# Mutating a minibinder against an XRE-family transcriptional regulator

The surface covered by the binder in these models consisted of short stretches of helix and their adjoining loops, where nonpolar side chains lay among charged ones and exposed backbone. It belonged to a Caulobacteraceae transcriptional regulator with an XRE-family helix-turn-helix domain, and the sequence used may represent only one domain of that protein.

Target sequence: MGKTIYTGAQSVVAQCLIEARRKSGLTQVQVAALIDRPQSVISMIETGQRQVTVLEFVALMRAMGRDAAEAFATVADKIPENLEV

Starting minibinder, 92 residues: SEKIKEYFEKRVEEIVEEKKEDIGEENAEEFRKELYKEAVEMMEELVKKYGLSEKEQIIYAVIIINALRQGKTKEERKRYYRLYVERMRRAQ

In silico complex, binder last:
Amino acid sequence: MGKTIYTGAQSVVAQCLIEARRKSGLTQVQVAALIDRPQSVISMIETGQRQVTVLEFVALMRAMGRDAAEAFATVADKIPENLEV
Amino acid sequence: SEKIKEYFEKRVEEIVEEKKEDIGEENAEEFRKELYKEAVEMMEELVKKYGLSEKEQIIYAVIIINALRQGKTKEERKRYYRLYVERMRRAQ
Repeated sequence: MGKTIYTGAQSVVAQCLIEARRKSGLTQVQVAALIDRPQSVISMIETGQRQVTVLEFVALMRAMGRDAAEAFATVADKIPENLEV
Repeated sequence: SEKIKEYFEKRVEEIVEEKKEDIGEENAEEFRKELYKEAVEMMEELVKKYGLSEKEQIIYAVIIINALRQGKTKEERKRYYRLYVERMRRAQ
């Protein structure tokens, strides 16, 4: 299986999640608690060490008070056109 | 505290603006009052039940606002509130 381009597409997703968390005023520990996961999961997603699943993205955005569909649209608009999956 | 009430006022206004098309502009002020009342009641319940410190109240105020933003009905908002509180309590 090939990997997604780490510095391009993965950083867009991580940046969107970091921005949503900052706007919510929550720490990584608090976000993790709200989705019932370890804090290290949030840290690894935000630093690009771990990919986020679609369900995790939905859960994270909802915990941060965001509409998941709008959040996906923002991510899609920012991902480079030449994406390999 | 006065800071928490000010936070609720600001965030509730944001929620009303986000949902204004769905609820209608003529209903916005009534909806704003409803959400603010729900936020205050939820915080009062938590302070009474758990004896929250000022620091804890700041954290739970964020949780309350997130629940109010997520739920479309009063019942849904209460369900999210209870779920988020339960999760935060287990993590402490």

Each step mutated the parent sequence, meaning the best design up to that point, and was compared with it. All structures and mutational effects came from computation, and none was measured in the laboratory.

## Step 1: R69L

Arg69, in the binder's third helix, had no assignable contacts, because the starting design could not be placed reliably on the target. With leucine there, the design ranked better and became the parent sequence. Leu69 rested against target Gly65 and Arg66, which may have helped this particular sequence settle into a defined position.

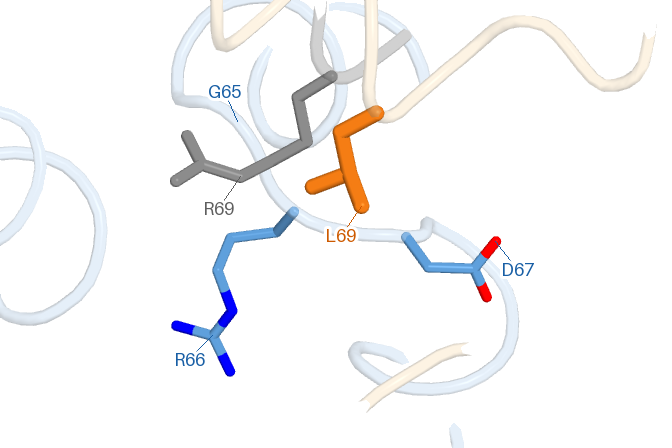
R69L is shown near target Gly65, Arg66 and Asp67, with the old side chain gray, the new one orange and target residues blue. These views use one predicted model apiece and draw its polar contacts as dashes; only those that persist from model to model count as bonds in the text.

## Step 2: V62T

Binder Val62, also in helix 3, lay against target Leu26. The predicted effect of substituting threonine was negative, and valine was retained. No reliable arrangement of the complex emerged. Threonine replaces one of valine's methyl groups with a hydroxyl, which perhaps found no partner in this setting.

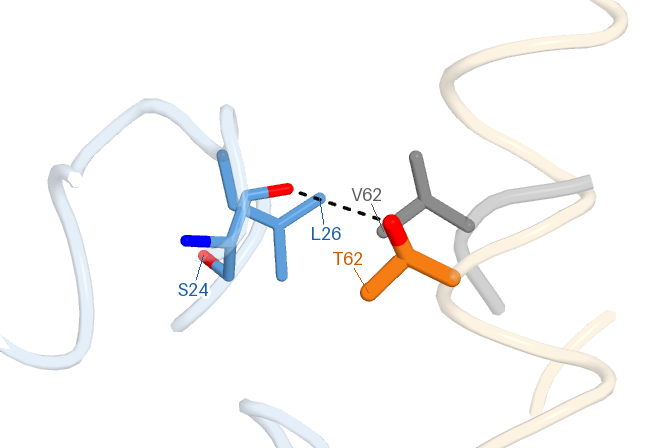
V62T is shown beside target Ser24 and Leu26.

## Step 3: R87E

In binder helix 4, Arg87 hydrogen-bonded to the backbone of target Leu34 and contacted both Leu34 and Asp36. The glutamate variant ranked far worse and was discarded. Its placement was uncertain, but a carboxylate cannot donate that hydrogen bond and would probably be repelled by Asp36.

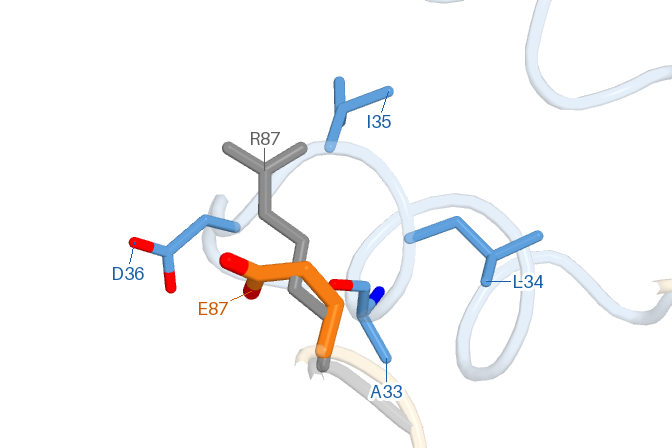
R87E is overlaid on the earlier design's pose, near target Leu34 and Asp36.

## Step 4: E18H

Glu18, in binder helix 1, touched target Glu70, bringing two negative charges together. Histidine was predicted to stabilize the complex and was carried forward. His18 kept the contact and added a hydrogen bond to Glu70, so a repulsion had apparently been exchanged for an attraction.

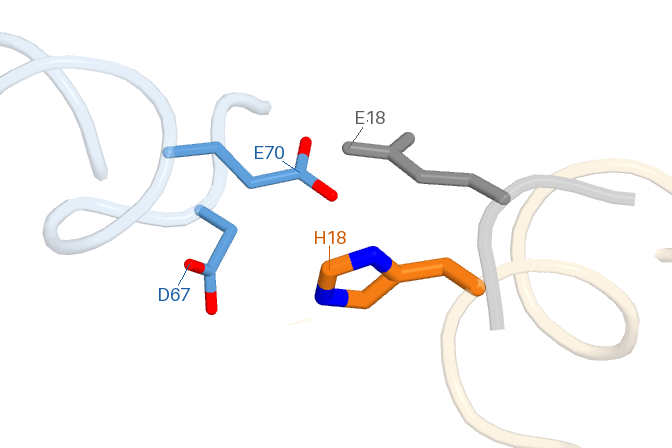
E18H appears with target Asp67 and Glu70.

## Step 5: V62T

Binder Val62 still contacted target Leu26 when threonine was tried in the new parent sequence. The mutation was expected to hurt and was not kept. Thr62 remained against Leu26 but made no hydrogen bond to the target, suggesting that its hydroxyl gave up water without compensation.

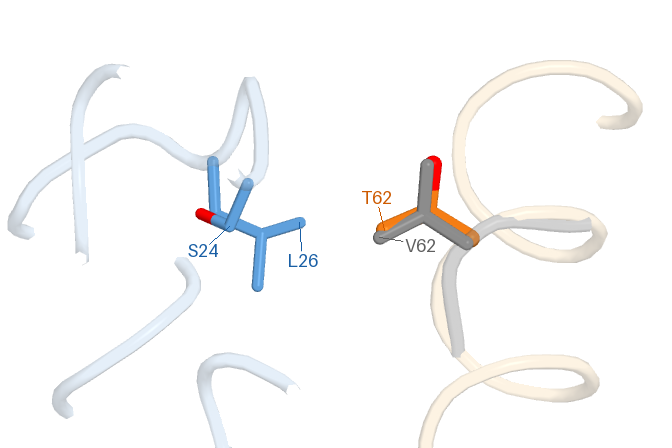
Target Ser24 and Leu26 are drawn around V62T.

## Step 6: R11L/Y84M/M88I

Three binder residues changed together. Arg11 in helix 1 had grazed target Gly65, while in helix 4 Tyr84 had contacted target Leu34 and Ala63, and Met88 target Gln30 and Leu34. The combination was predicted to be strongly deleterious and was rejected. It could not be positioned with confidence. Reshaping two side chains around Leu34 may have spoiled the fit, although no single mutation could be blamed.

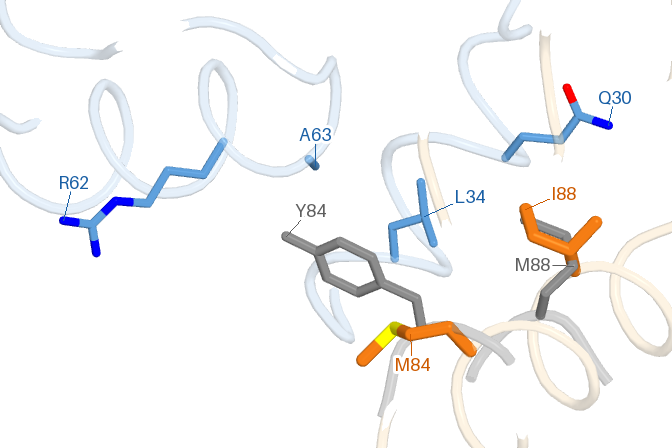
Y84M and M88I are shown with target Gln30, Leu34, Arg62 and Ala63.

## Step 7: I59P/K72R/Y80H

Binder Ile59 in helix 3 only brushed target Gln30, and binder Tyr80 in helix 4 only brushed target Arg62. Lys72, in a binder loop, made no persistent contact. The triple mutant ranked better, and all three mutations entered the parent sequence.

Pro59 sat against Gln30, whereas Arg72 and His80 had no regular partners. Binder Arg11 gained a hydrogen bond to the backbone of target Gly65, and binder Val62 reached target Ser24 and Met64. Binder Asn66 and Leu69 lost contact with Gly65, and Asn66 also lost its bond to the backbone of target Ala63. The interface seemed to have shifted, possibly because proline restricts the backbone, but this step did not isolate the cause.

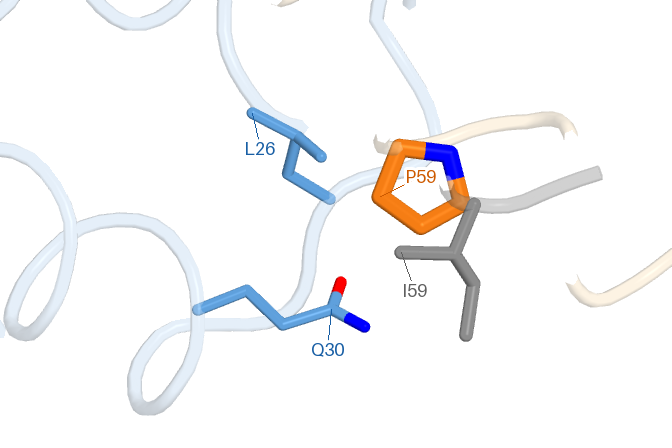
I59P is shown next to target Leu26 and Gln30.

## Step 8: N66W

Asn66, in binder helix 3, now touched target Arg62 and hydrogen-bonded to its backbone. Tryptophan was predicted to destabilize the complex severely and was dropped. The variant had no dependable placement, most likely because the indole ring was too large for a site so near the target backbone.

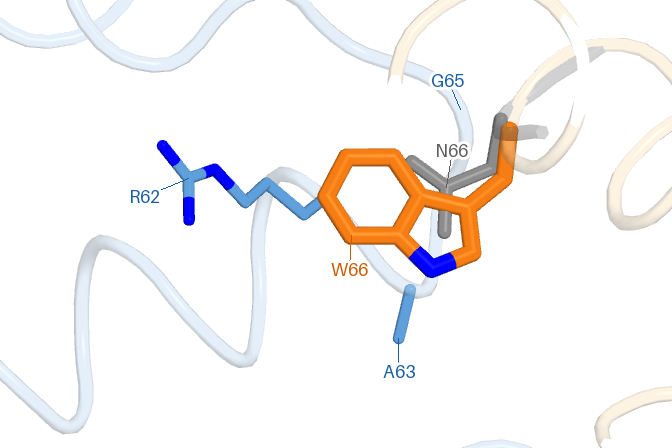
N66W appears with target Arg62, Ala63 and Gly65.

## Step 9: H18Q

By this stage binder His18 contacted and hydrogen-bonded to both Asp67 and Glu70 of the target. Glutamine ranked worse, so histidine stayed. Gln18 engaged Asp67 alone, which suggested that the imidazole ring was better shaped to bridge the two carboxylates.

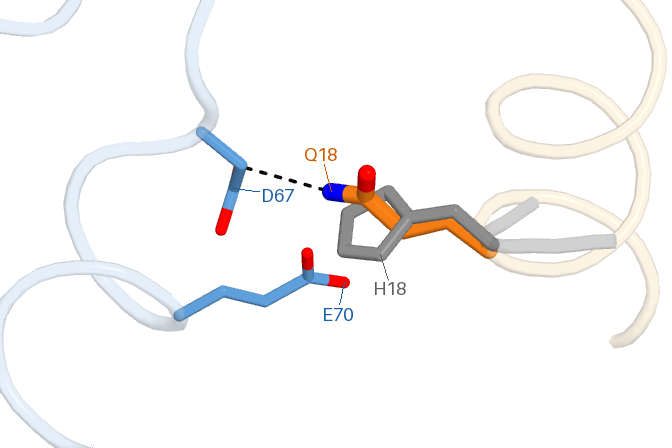
H18Q is shown beside target Asp67 and Glu70.

## Step 10: N66A

Binder Asn66, still bonded to the backbone of target Arg62, was shortened to alanine. The predicted effect was positive, and the mutation was adopted. Ala66 fitted against target Ala63. Binder Gln70 moved its hydrogen bond with Arg62 to that residue's backbone, binder Tyr84 and Arg87 gained contacts with target Ala63 and Ala33, respectively, and binder Pro59 left target Gln30. A small side chain probably allowed a closer fit that outweighed the lost hydrogen bond.

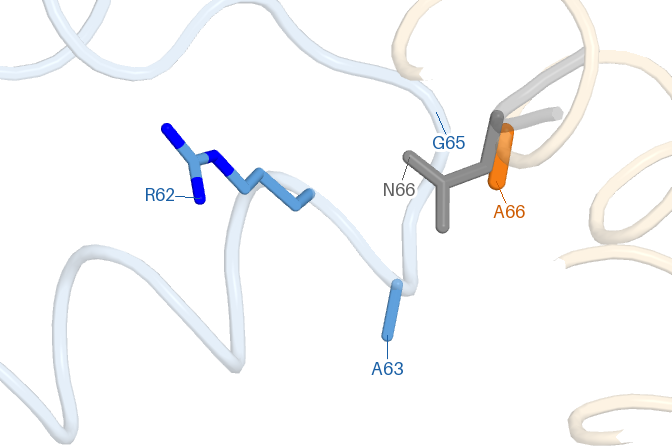
Target Arg62, Ala63 and Gly65 are drawn around N66A.

## Step 11: V62T

Binder Val62 now lay against target Ser24 and Met64 instead of Leu26. In this parent sequence, threonine was predicted to be beneficial and was kept. Thr62 preserved both contacts and hydrogen-bonded to the Ser24 backbone, while binder Met88 gained contact with target Leu26. The intervening mutations had presumably brought a partner within reach of the hydroxyl, which would explain why a twice-rejected substitution became favorable.

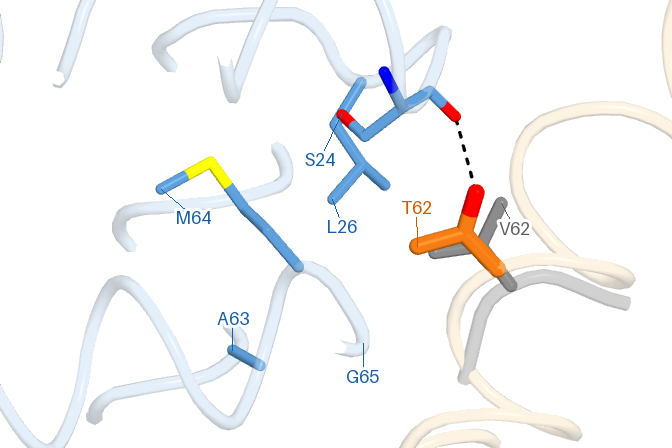
V62T is shown among target Ser24, Leu26 and Met64.

## Step 12: Y84V

Binder Tyr84 spanned target Leu34 and Ala63. Replacing it with valine was expected to hurt greatly, and tyrosine remained. Val84 reached only Leu34, and binder Ala66 also lost Ala63. The long aromatic side chain therefore seemed to link two target helices and support the neighboring packing.

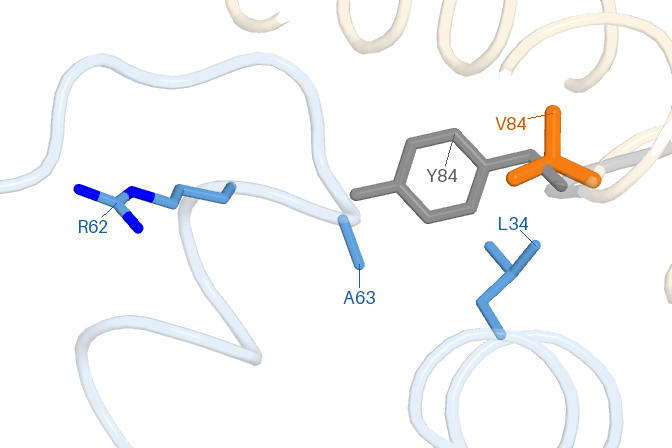
Y84V appears with target Leu34, Arg62 and Ala63.

## Step 13: R11G

Binder Arg11 donated a hydrogen bond to the backbone of target Gly65. The glycine variant ranked worse and was set aside. Gly11 had no lasting contact, and the losses spread: binder His18 no longer bonded to target Glu70, and binder Leu69 and Tyr84 parted from target Asp67 and Ala63, respectively. Arginine may have anchored this edge of the interface, and glycine may also have loosened helix 1.

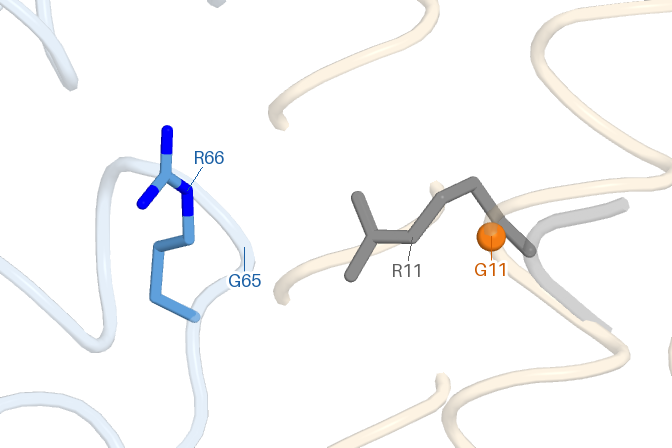
R11G is shown near target Gly65 and Arg66.

## Step 14: R87K

Binder Arg87 lay along target Ala33 and Leu34 and bonded to the Leu34 backbone. Lysine was predicted to be neutral, leaving the parent sequence unchanged. Lys87 retained the packing and traded the backbone bond for a salt bridge with target Asp36. Taken with the glutamate result, this pointed to a preference for a long, positively charged side chain.

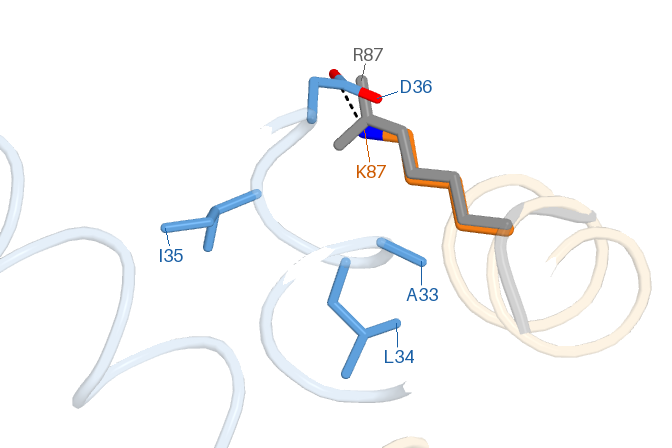
R87K is drawn with target Ala33, Leu34 and Asp36.

## Step 15: P59I

Binder Pro59, now resting on target Leu26, was returned to isoleucine. The reversion ranked far worse, and proline was retained. Ile59 only skimmed target Gly25, Leu26 and Gln30. Binder Met88 lost Leu26, and binder Leu69 exchanged target Asp67 for Gly65. This single mutation showed that proline mattered in the current background, plausibly by seating helix 3 against the target.

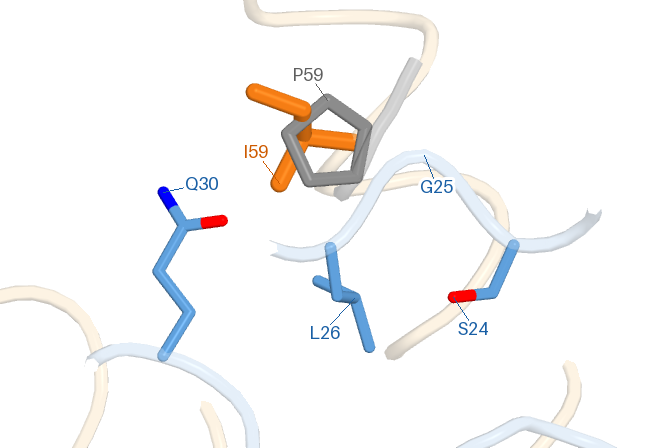
P59I appears beside target Gly25, Leu26 and Gln30.

## Step 16: I63P/R87D/M88F

Ile63 in binder helix 3 contacted target Leu34, binder Arg87 engaged target Ala33 and Leu34, and binder Met88 covered target Leu26 and Gln30. Mutating all three had a strongly negative predicted effect, and none of the changes was kept. The models gave no trustworthy placement. A proline within the helix, a negative charge near target Asp36 and a rigid ring replacing methionine could each have contributed.

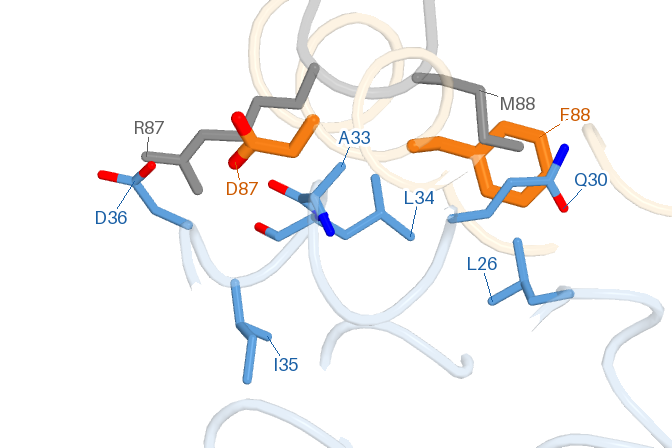
R87D and M88F are overlaid on the earlier design's pose, near target Leu26, Gln30, Leu34 and Asp36.

## Step 17: L69R

Binder Leu69, which touched target Arg66 and Asp67, was reverted to arginine. The two designs ranked about equally, and leucine stayed. Arg69 contacted Arg66 and hydrogen-bonded to the backbone of target Gly65. Binder Ala91 gained contact with target Gln30, while binder His18 lost its packing against Asp67. Gains and losses apparently balanced, so the advantage of leucine in step 1 seemed to depend on the surrounding sequence.

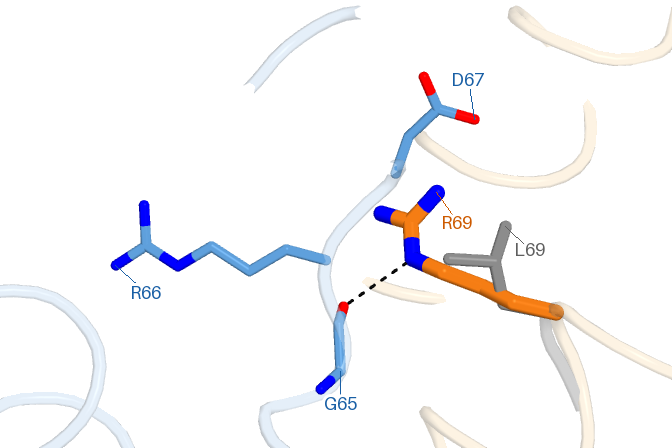
L69R is shown with target Gly65, Arg66 and Asp67.

## Step 18: A66L

The methyl group of binder Ala66 sat against target Ala63. Enlarging it to leucine was predicted to be highly deleterious, and alanine was kept. As with tryptophan, no well-defined complex resulted. Since leucine is also nonpolar and favors helices, size was the likely limitation.

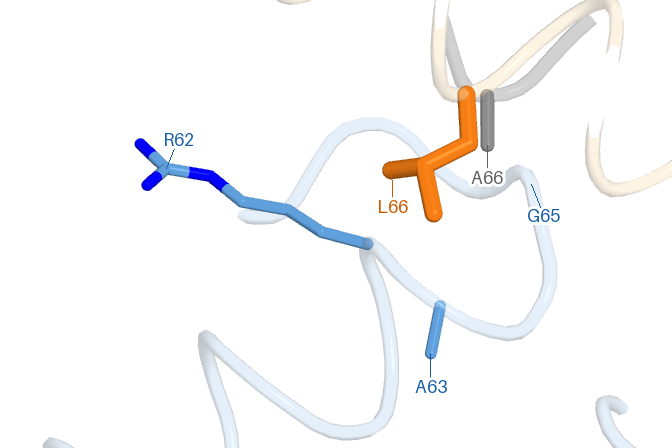
A66L is drawn near target Arg62, Ala63 and Gly65.

## Step 19: L69E

Binder Leu69, still against target Arg66 and Asp67, was changed to glutamate. This mutation was predicted to destabilize the complex and was not adopted. Glu69 touched the like-charged Asp67, and binder Tyr84 lost target Ala63. Charge repulsion was the probable cause, given that this background accepted both leucine and arginine.

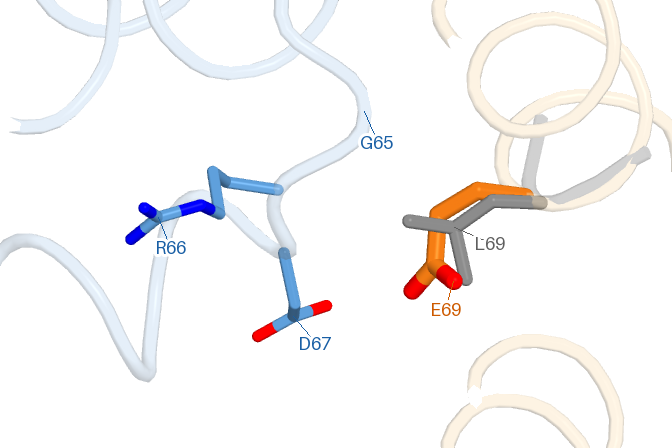
L69E appears beside target Gly65, Arg66 and Asp67.

## The resulting design: E18H/I59P/V62T/N66A/R69L/K72R/Y80H

The best design was the parent sequence established in step 11. It ranked far better than the starting design, and its interface was predicted with confidence. K72R and Y80H were carried along with I59P and were never tested separately.

Final sequence: SEKIKEYFEKRVEEIVEHKKEDIGEENAEEFRKELYKEAVEMMEELVKKYGLSEKEQIPYATIIIAALLQGRTKEERKRHYRLYVERMRRAQ

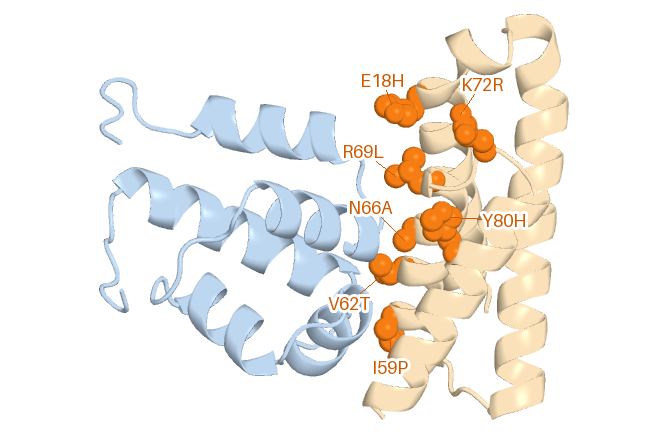
The final complex is shown with the target pale blue, the binder pale orange and side chains that differ from the start as orange spheres.

## What the predictions favored

At the center of the interface, the predictions favored compact side chains on binder helix 3. Pro59 met target Leu26, Ile63 met target Leu34, and Ala66 met target Ala63. Threonine was preferred to valine at binder position 62 only when it could hydrogen-bond to the backbone of target Ser24.

Binder helix 4 supplied longer side chains. Tyr84 bridged target Leu34 and Ala63, Met88 covered target Leu26 and Gln30, and either arginine or lysine served at position 87, near target Asp36. The preferences at Ile63 and Met88 were less certain, because neither was mutated alone. On binder helix 1, hydrogen-bond donors were favored: Arg11 for the backbone of target Gly65, and His18 for target Asp67 and Glu70. Binder position 69 accommodated leucine or arginine against target Arg66.

The models argued against acidic residues at binder positions 18, 69 and 87, each of which lay near a target carboxylate. They also disfavored bulk at position 66, isoleucine in place of Pro59, and shortening Arg11 or Tyr84.